Mutating a nanobody against a bacterial short-chain dehydrogenase

The target was a bacterial short-chain dehydrogenase: MAIITGGGTGIGQALAVWLAKRKFDVLVVGRTLDPLQNTAKFLPEKIRYLTADVSKEMDRQKINTKIDDQKIKLLIHNAAVLSPTGDILNVDAAQFEQQLAINLEAPLFLTQCLLKNMLPGGRVFCVSSGAAYSAIPGLDSYCVSKAALTMLYNVLKNSLKKHQIQIGSAFPGIVDTPMQELIRSLDVNDFPQVDFFRFFKEEGKLLSPQKVAECFGWLLLDADDETFSKKDWDIKELLDIVK

The starting nanobody, numbered sequentially rather than by an antibody scheme, was: QVQLVESGGGLVQAGGSLRLSCAASGNIKKDYIMGWYRQTPGSQRELVATIFLAEGREAGNTNYVDSVKGRFTISGDNAKNTVYLQMSSLKPEDTAVYYCNLSTLDPYSGRLPQYWGQGTQVTVSS

The two are predicted to dock like this:
């Protein structure tokens, strides 16, 4: 089976549908019921859902209980939050902790929680961000959280190998998703580069979630273990391969 | 590599005008944002104005912070990769080091490289 966090919208939804069309039993996880139900409706025989906040230990245990003794081939960490936004020196401590709990701690602790259910040759996959590599003014703490996730991927690469489990990572670029809608709503005083994101939407230059799912799907299913775990993959490289 | 050179700073009396220039050179993408930021000692660098210059668009989209609206005008010359800040009705609180910024966005990686000038001093006397 495959488990996808943040599977109610955007890339997570598209990837759930893509995998289900390839005969995977998929469990989509998220905080909000209606988007999860919308994802499941694409292939109800293959896609199940569970409302859970992956930042909370009790909710990670709900996922463990839901799967029971089912074996996991793919564990996909896609859930993330953009907020809080703004200057790091003004960030609210509780909001920052919540952002880290979702963007960083959940990938770690959900992997720990589900490790016994992972098949030998199973794959963990992190949806990273270009924000891990650039200090983007106005997205300060988000950049910190994604940089930390990229380092976690590198650390887990060695630790999971001992369990015959591979970890991969890729960043999807600028994709037509609710997170991008939130970015475009930011005020120029807080996010001076907002016009790039508005322009890309206006000109129809955003990647579709479906195209990203094709690229990540190739990496998840078609790439050998060495290629899958080689690096944090740029979507541009995957686009060249999947042509 | 992108390099930015500011010019046009100096000393001016309150109510006066200055025109800042920022010339960009190097490997510049076709779509970019240039802007002016300012900083006083002991304070954070703050945004003043931006101009978005995109391929296929003749007029640059401009944005201003409230404290300079109606007094400052940003403009660009795409052929020279140069932006200007026309400052009028200057006040003593406009005294700062003014920095030019250029940013680009890679739509596939989502990386947002930024380049900064060394700054030019503007001093407004009462």
């Amino acid at each position: 089976m495959a488990i996808i966090t943040g599977g109610g919208t955007g890339i997570g939804q598209a990837l759930a549908v893509w995998l289900a069309k390839r005969k995977f039993d998929v469990l989509v996880v998220g905080r909000t019921l209606d988007p999860l139900q919308n994802t499941a409706k694409f292939l109800p025989e293959k896609i199940r859902y569970l409302t859970a906040d992956v930042s909370k230990e009790m909710d990670r245990q709900k996922i463990n209980t839901k799967i029971d003794d089912q074996k996991i081939k793919l564990l996909i960490h896609n859930a993330a939050v953009l907020s809080p936004t703004g200057d790091i020196l003004n960030v609210d401590a509780a909001q920052f902790e919540q952002q880290l709990a979702i963007n960083l701690e959940a990938p770690l602790f959900l992997t720990q929680c589900l490790l016994k259910n992972m098949l030998p040759g199973g794959r963990v996959f992190c949806v990273s961000s270009g924000a891990a590599y650039s200090a983007i003014p106005g997205l300060d703490s988000y950049c910190v959280s994604k940089a930390a996730l990229t380092m976690l991927y590198n650390v887990l690469k060695n630790s999971l190998k001992k369990h015959q489990i591979q970890i991969g990572s890729a960043f999807p670029g600028i994709v037509d998703t609710p997170m991008q809608e939130l970015i475009r709503s930011l005020d120029v005083n807080d996010f001076p580069q907002v016009d790039f994101f508005r322009f890309f939407k206006e000109e129809g230059k955003l990647l579709s979630p479906q195209k990203v799912a094709e690229c990540f799907g190739w990496l998840l299913l078609d790439a050998d273990d060495e290629t899958f775990s080689k690096k944090d993959w740029d979507i541009k490289e995957l686009l060249d391969i999947v042509k | 590599q992108v390099q930015l050179v500011e010019s046009g700073g100096g000393l001016v009396q309150a109510g006066g005008s200055l025109r800042l220039s920022c010339a960009a050179s190097g490997n510049i993408k076709k779509d970019y944002i240039m802007g002016w930021y300012r900083q006083t000692p002991g304070s954070q660098r703050e945004l003043v104005a931006t101009i978005f210059l995109a391929e296929g668009r003749e007029a640059g989209n401009t944005n201003y912070v409230d404290s300079v609206k109606g007094r400052f005008t940003i403009s660009g010359d795409n052929a020279k990769n140069t932006v200007y800040l026309q400052m009028s009705s200057l006040k003593p609180e406009d005294t700062a080091v003014y920095y030019c910024n250029l940013s680009t966005l890679d739509p596939y990686s989502g990386r947002l490289p930024q380049y900064w000038g060394q700054g030019t001093q503007v001093t407004v006397s009462s």

All structures and outcomes here were computational predictions of the interface, not measurements.

The first round tried N101H/T104V/P107W/L112I, and the interface was plausibly as stable as before. In the binder's CDR3 loop, I112 added a contact with target F197 and a backbone hydrogen bond to target S134. W107 reached target K205 but lost proline's backbone hydrogen bond with target I174. Gains and losses may have cancelled, and the starting design remained the incumbent.

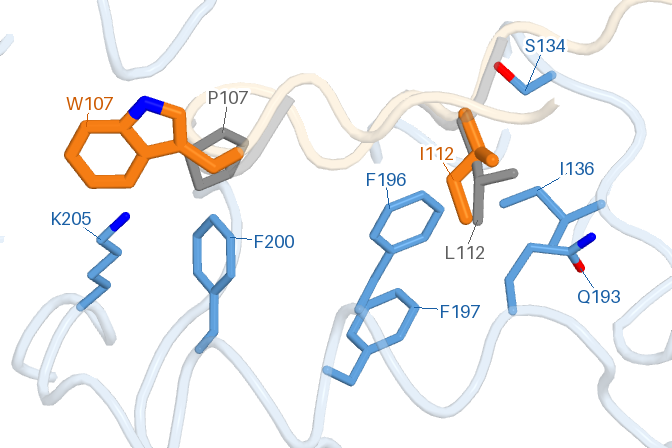
L112I and P107W near target S134, F197, F200 and K205, with old side chains gray, new ones orange and target residues blue. Only one of the repeated predictions is pictured each time, with dashes for its possible hydrogen bonds; the discussion ignores those that don't recur across predictions.

With R111I, the binder's engagement with the target likely intensified a great deal. Arginine at this CDR3 position had rested against target Y133, and isoleucine kept that contact while also reaching target G130. A compact, uncharged side chain probably fitted this surface better than a long, flexible one that is costly to pull out of water. This variant became the incumbent.

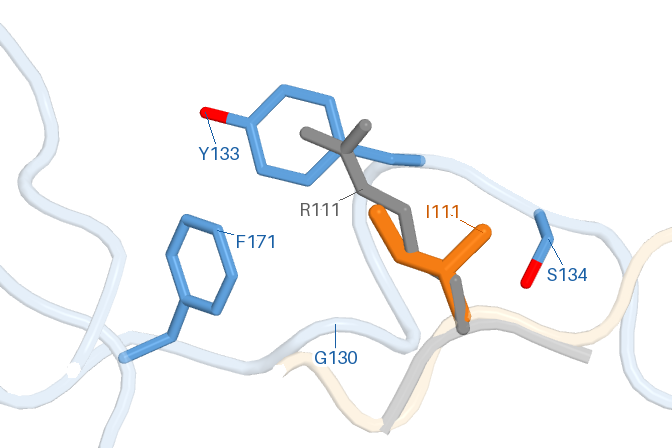
R111I beside target G130, Y133, S134 and F171.

Following R57N/L105R, predicted affinity fell sharply, and the binder could not be placed reliably. In the incumbent, R57 in CDR2 had paired with target E202 and E203, while L105 in CDR3 sat among target F196, F197 and F200. Removing salt bridges or pushing a charge into that aromatic cluster could each explain the loss.

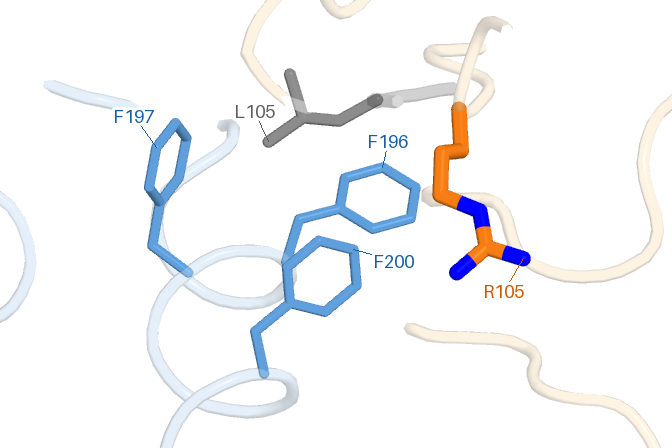
L105R with target F196, F197 and F200.

Y32L/I33V/E55Y/Q114K was predicted to bind far worse than the incumbent, with no dependable bound structure. Binder I33 in CDR1 had leaned on target Q193 and F196, and binder Q114 on target P137, whereas the other two positions made little or no contact. Shortening I33 may have loosened the fit, but no single mutation could be blamed.

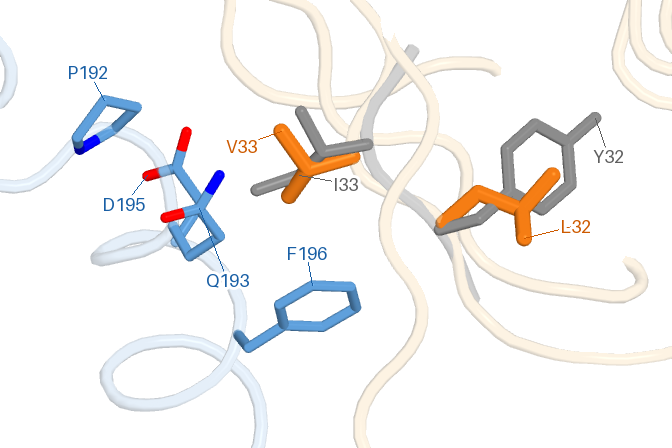
I33V and Y32L near target Q193, D195 and F196.

For A54V/T104S/P107V/Q114M, the computed verdict was favorable. Unlike the earlier tryptophan, V107 preserved the backbone hydrogen bond with target I174, and it also nestled against that residue while still touching target F200. Binder V54 and M114 kept their respective contacts with target F199 and P137, and S104 stayed peripheral. A snugger fit at 107 was one plausible contributor, and all four mutations were carried forward.

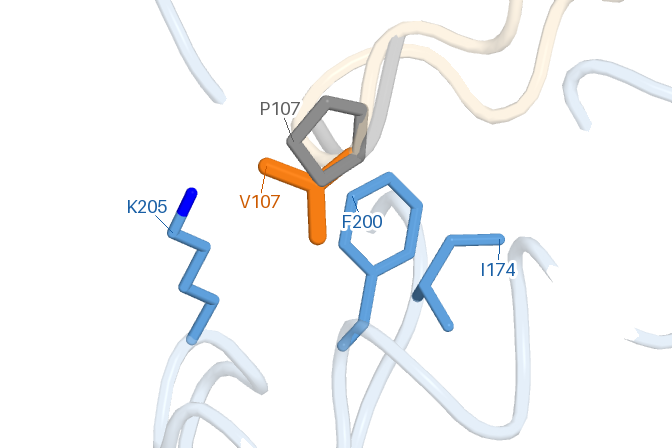
P107V beside target I174, F200 and K205.

When S103R was applied, contact with the target was expected to weaken greatly. The small CDR3 serine had only grazed target Q193 and F196, yet with arginine no convincing complex emerged. There was probably too little room here for a long, charged side chain.

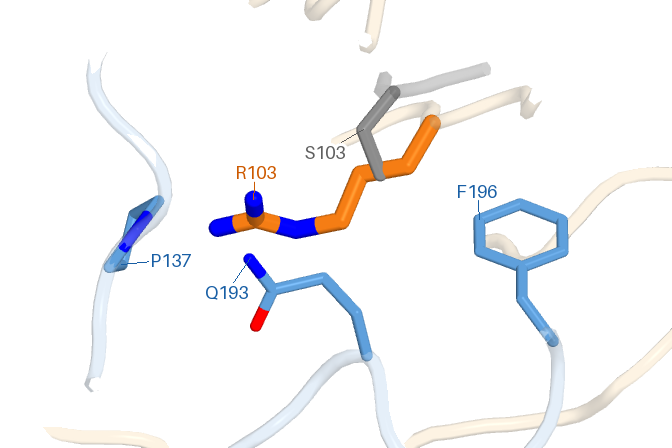
S103R with target P137, Q193 and F196.

After D31N/Y108L, the interface was plausibly about as stable as the incumbent's. Binder N31 still touched target F199. L108 held on to target L207 and K236 but lost target L239 and the backbone hydrogen bond with G173. A new salt bridge from binder D106 to target K236 may have compensated. Neither mutation was kept.

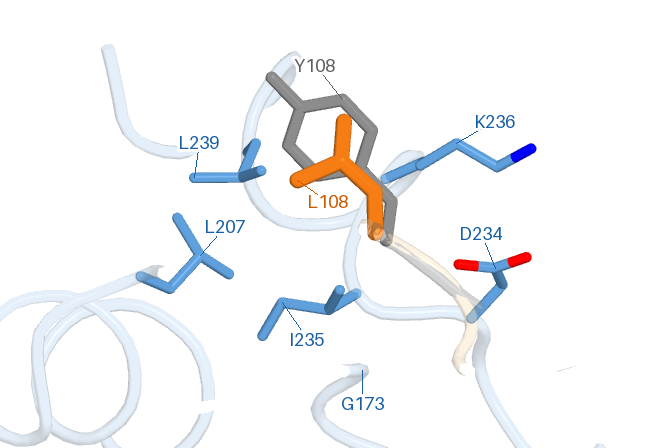
Y108L near target G173, L207, K236 and L239.

In the R57K/S103R/L105F/S109A round, engagement likely faded badly, leaving no trustworthy pose to inspect. S103R had produced a similar result alone and may have been enough. The round therefore said little about the other mutations, although all three replaced residues that touched the target.

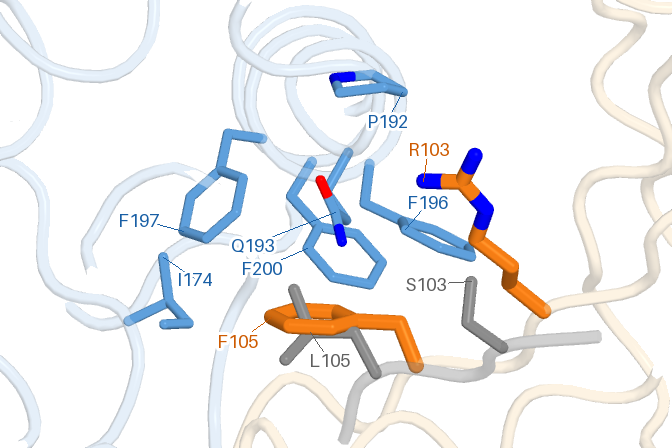
L105F and S103R with target Q193, F196, F197 and F200.

Following F52Y/V54S/S103T/I111R, modelled affinity dropped steeply. Binder Y52 kept phenylalanine's partners, and T103 pressed closer to target Q193 and F196, but S54 let go of target F199 and R111 lost target G130 and F171. Undoing R111I was the leading suspect, given that mutation's effect alone, though the polar serine may have added to the cost.

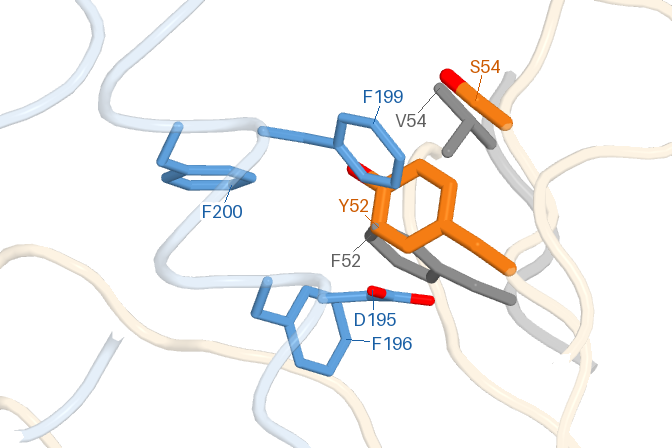
F52Y and V54S near target D195, F196 and F199.

According to the prediction, D31I/F52L bound better than the incumbent. In CDR1, D31 had touched target F199, and I31 reached target F196 as well. In CDR2, the smaller L52 kept target F199 but gave up F196 and D195, while binder I33 and N61 settled against that aspartate. Replacing a charge with a hydrophobic group beside aromatic rings probably helped, though neither mutation was tested alone. Both joined the incumbent.

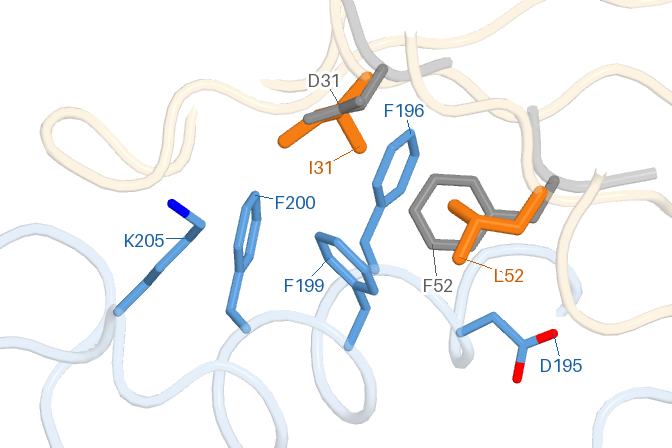
D31I and F52L beside target D195, F196 and F199.

For Y32R/E58P, the predicted verdict was neutral. Binder position 32 only brushed target F196 before and after, and position 58 in CDR2 had no lasting partner. Binder Y108 lost its backbone hydrogen bond with target G173 at no evident net cost, and the incumbent stayed.

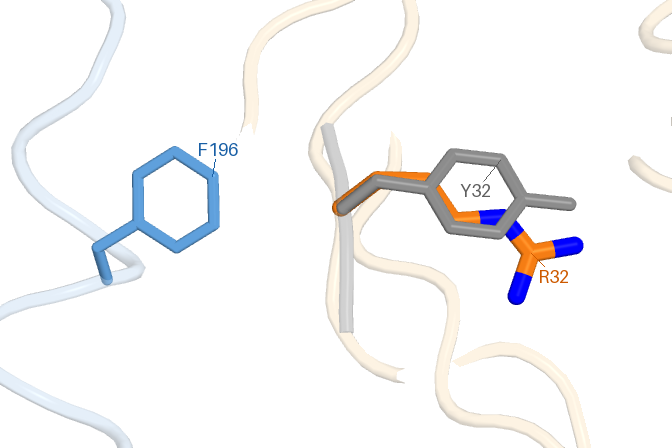
Y32R with target F196.

With Y32R alone, contact was expected to persist essentially unchanged. Arginine skimmed target F196 as tyrosine had, suggesting that this CDR1 position lay far enough toward the edge to tolerate a charge. The mutation was not adopted.

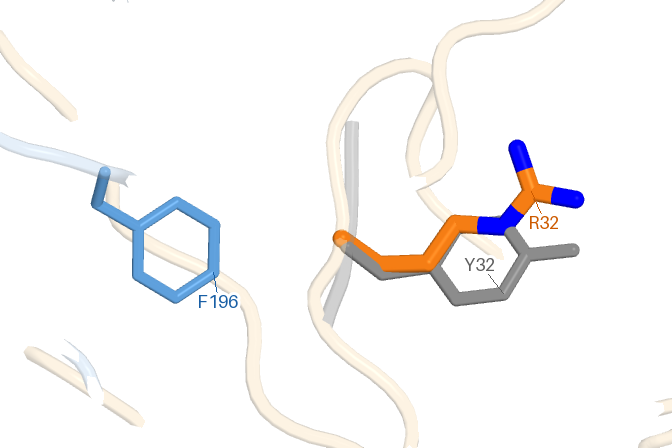
Y32R shown beside target F196.

After I28V, the interface was plausibly just as stable. Neither side chain at this CDR1 position made consistent contact with the target, so trimming a carbon presumably mattered little. The incumbent kept I28.

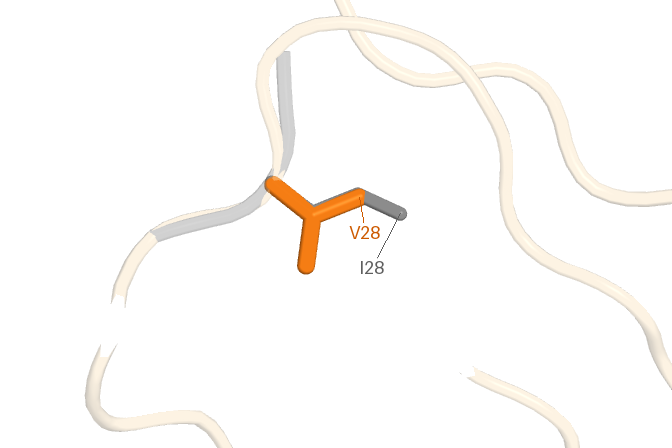
I28V, with no target residue close enough to draw.

With I31T/I33R/S103G/I111A, engagement likely fell away sharply, and no reliable binding arrangement was found. The binder's I31 and I33 had covered the surface around target F196, and its I111 had met target G130 and Y133. Stripping hydrophobic bulk from both patches while adding a charge was a plausible cause, though the individual effects could not be separated.

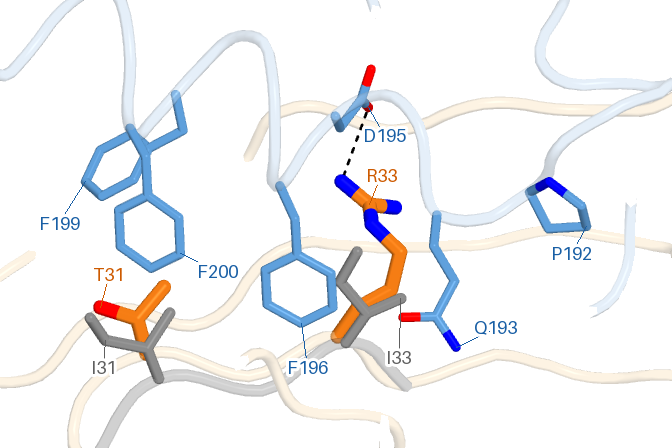
I33R and I31T near target Q193, D195, F196 and F199.

Following L105F/Y108N, computed affinity decreased greatly. Binder F105 traded target F197 for I174. Y108 had lain against target L207, K236 and L239, whereas N108 only grazed target D234 and K236, and the loop's backbone hydrogen bonds with target G173 and G130 disappeared. Since leucine had been tolerated at 108, lost hydrophobic bulk looked a likely problem, though F105 may also have displaced the loop.

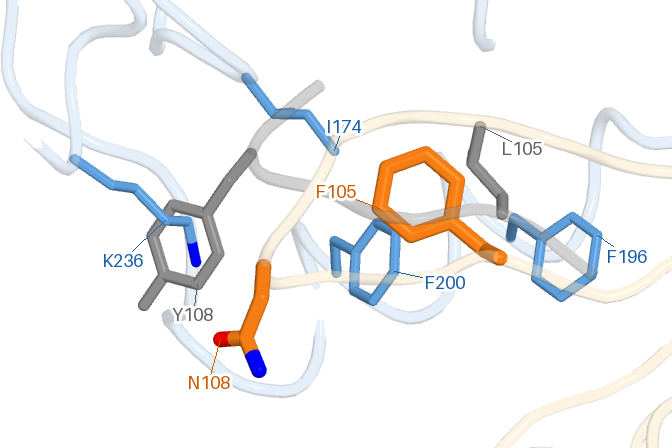
Y108N and L105F near target I174, F196, F200 and K236, with the old binder laid onto the new pose.

T50R was predicted to bind far worse than the incumbent. The CDR2 threonine had lightly touched target V188 and P192, while arginine pressed on V188 and formed a salt bridge with target D195. However, binder N61 lost its hydrogen bond to that aspartate, I33 lost its contact with it, and binder L47 parted from target V188. The new charge pair apparently cost more than it supplied.

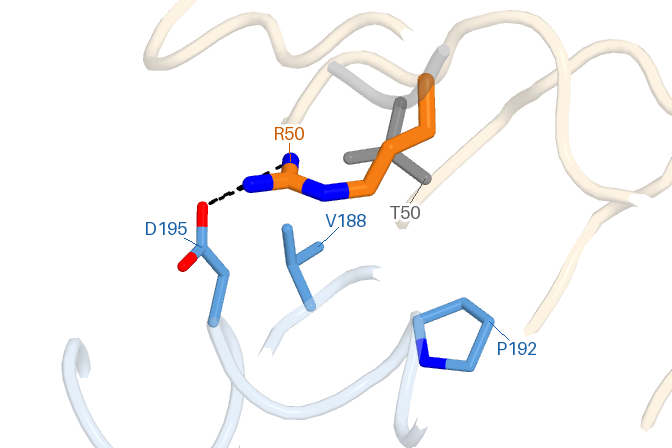
T50R beside target V188, P192 and D195.

The best design overall carried D31I/F52L/A54V/T104S/P107V/R111I/Q114M and had a confidently modelled interface. It was predicted to bind far better than the starting nanobody: QVQLVESGGGLVQAGGSLRLSCAASGNIKKIYIMGWYRQTPGSQRELVATILLVEGREAGNTNYVDSVKGRFTISGDNAKNTVYLQMSSLKPEDTAVYYCNLSSLDVYSGILPMYWGQGTQVTVSS

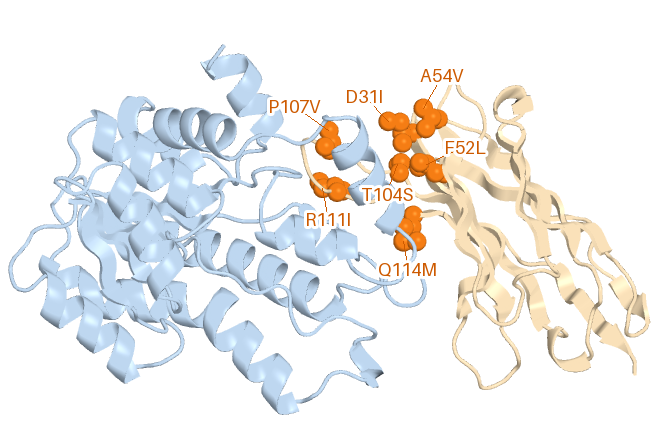
The final complex, with the target pale blue, the binder pale orange and side chains that differ from the start as orange spheres.

Overall, the predictions favored medium-sized hydrophobic side chains against this target's aromatic surfaces. Binder I31, I33, L52, V54, L105 and V107 covered the helix bearing target F196, F197, F199 and F200, while I111, the only gain traced to a single mutation, met target G130 and Y133. The favored CDR3 also kept a sizeable hydrophobic residue at 108, backbone hydrogen bonds along 107 to 109, and L112 and M114 against target I136 and P137. Polar support came from binder N61 and N63 at target D195, and from binder R57 at target E203.

The predictions disfavored arginine at binder positions 50, 103 and 111, even where it made a salt bridge. Less certainly, because those mutations came in groups, they disfavored charge at 33 and 105 and small polar residues at 54 and 108. The changes tried at peripheral positions 28, 32 and 58 made little difference when the rest of the binder was left alone.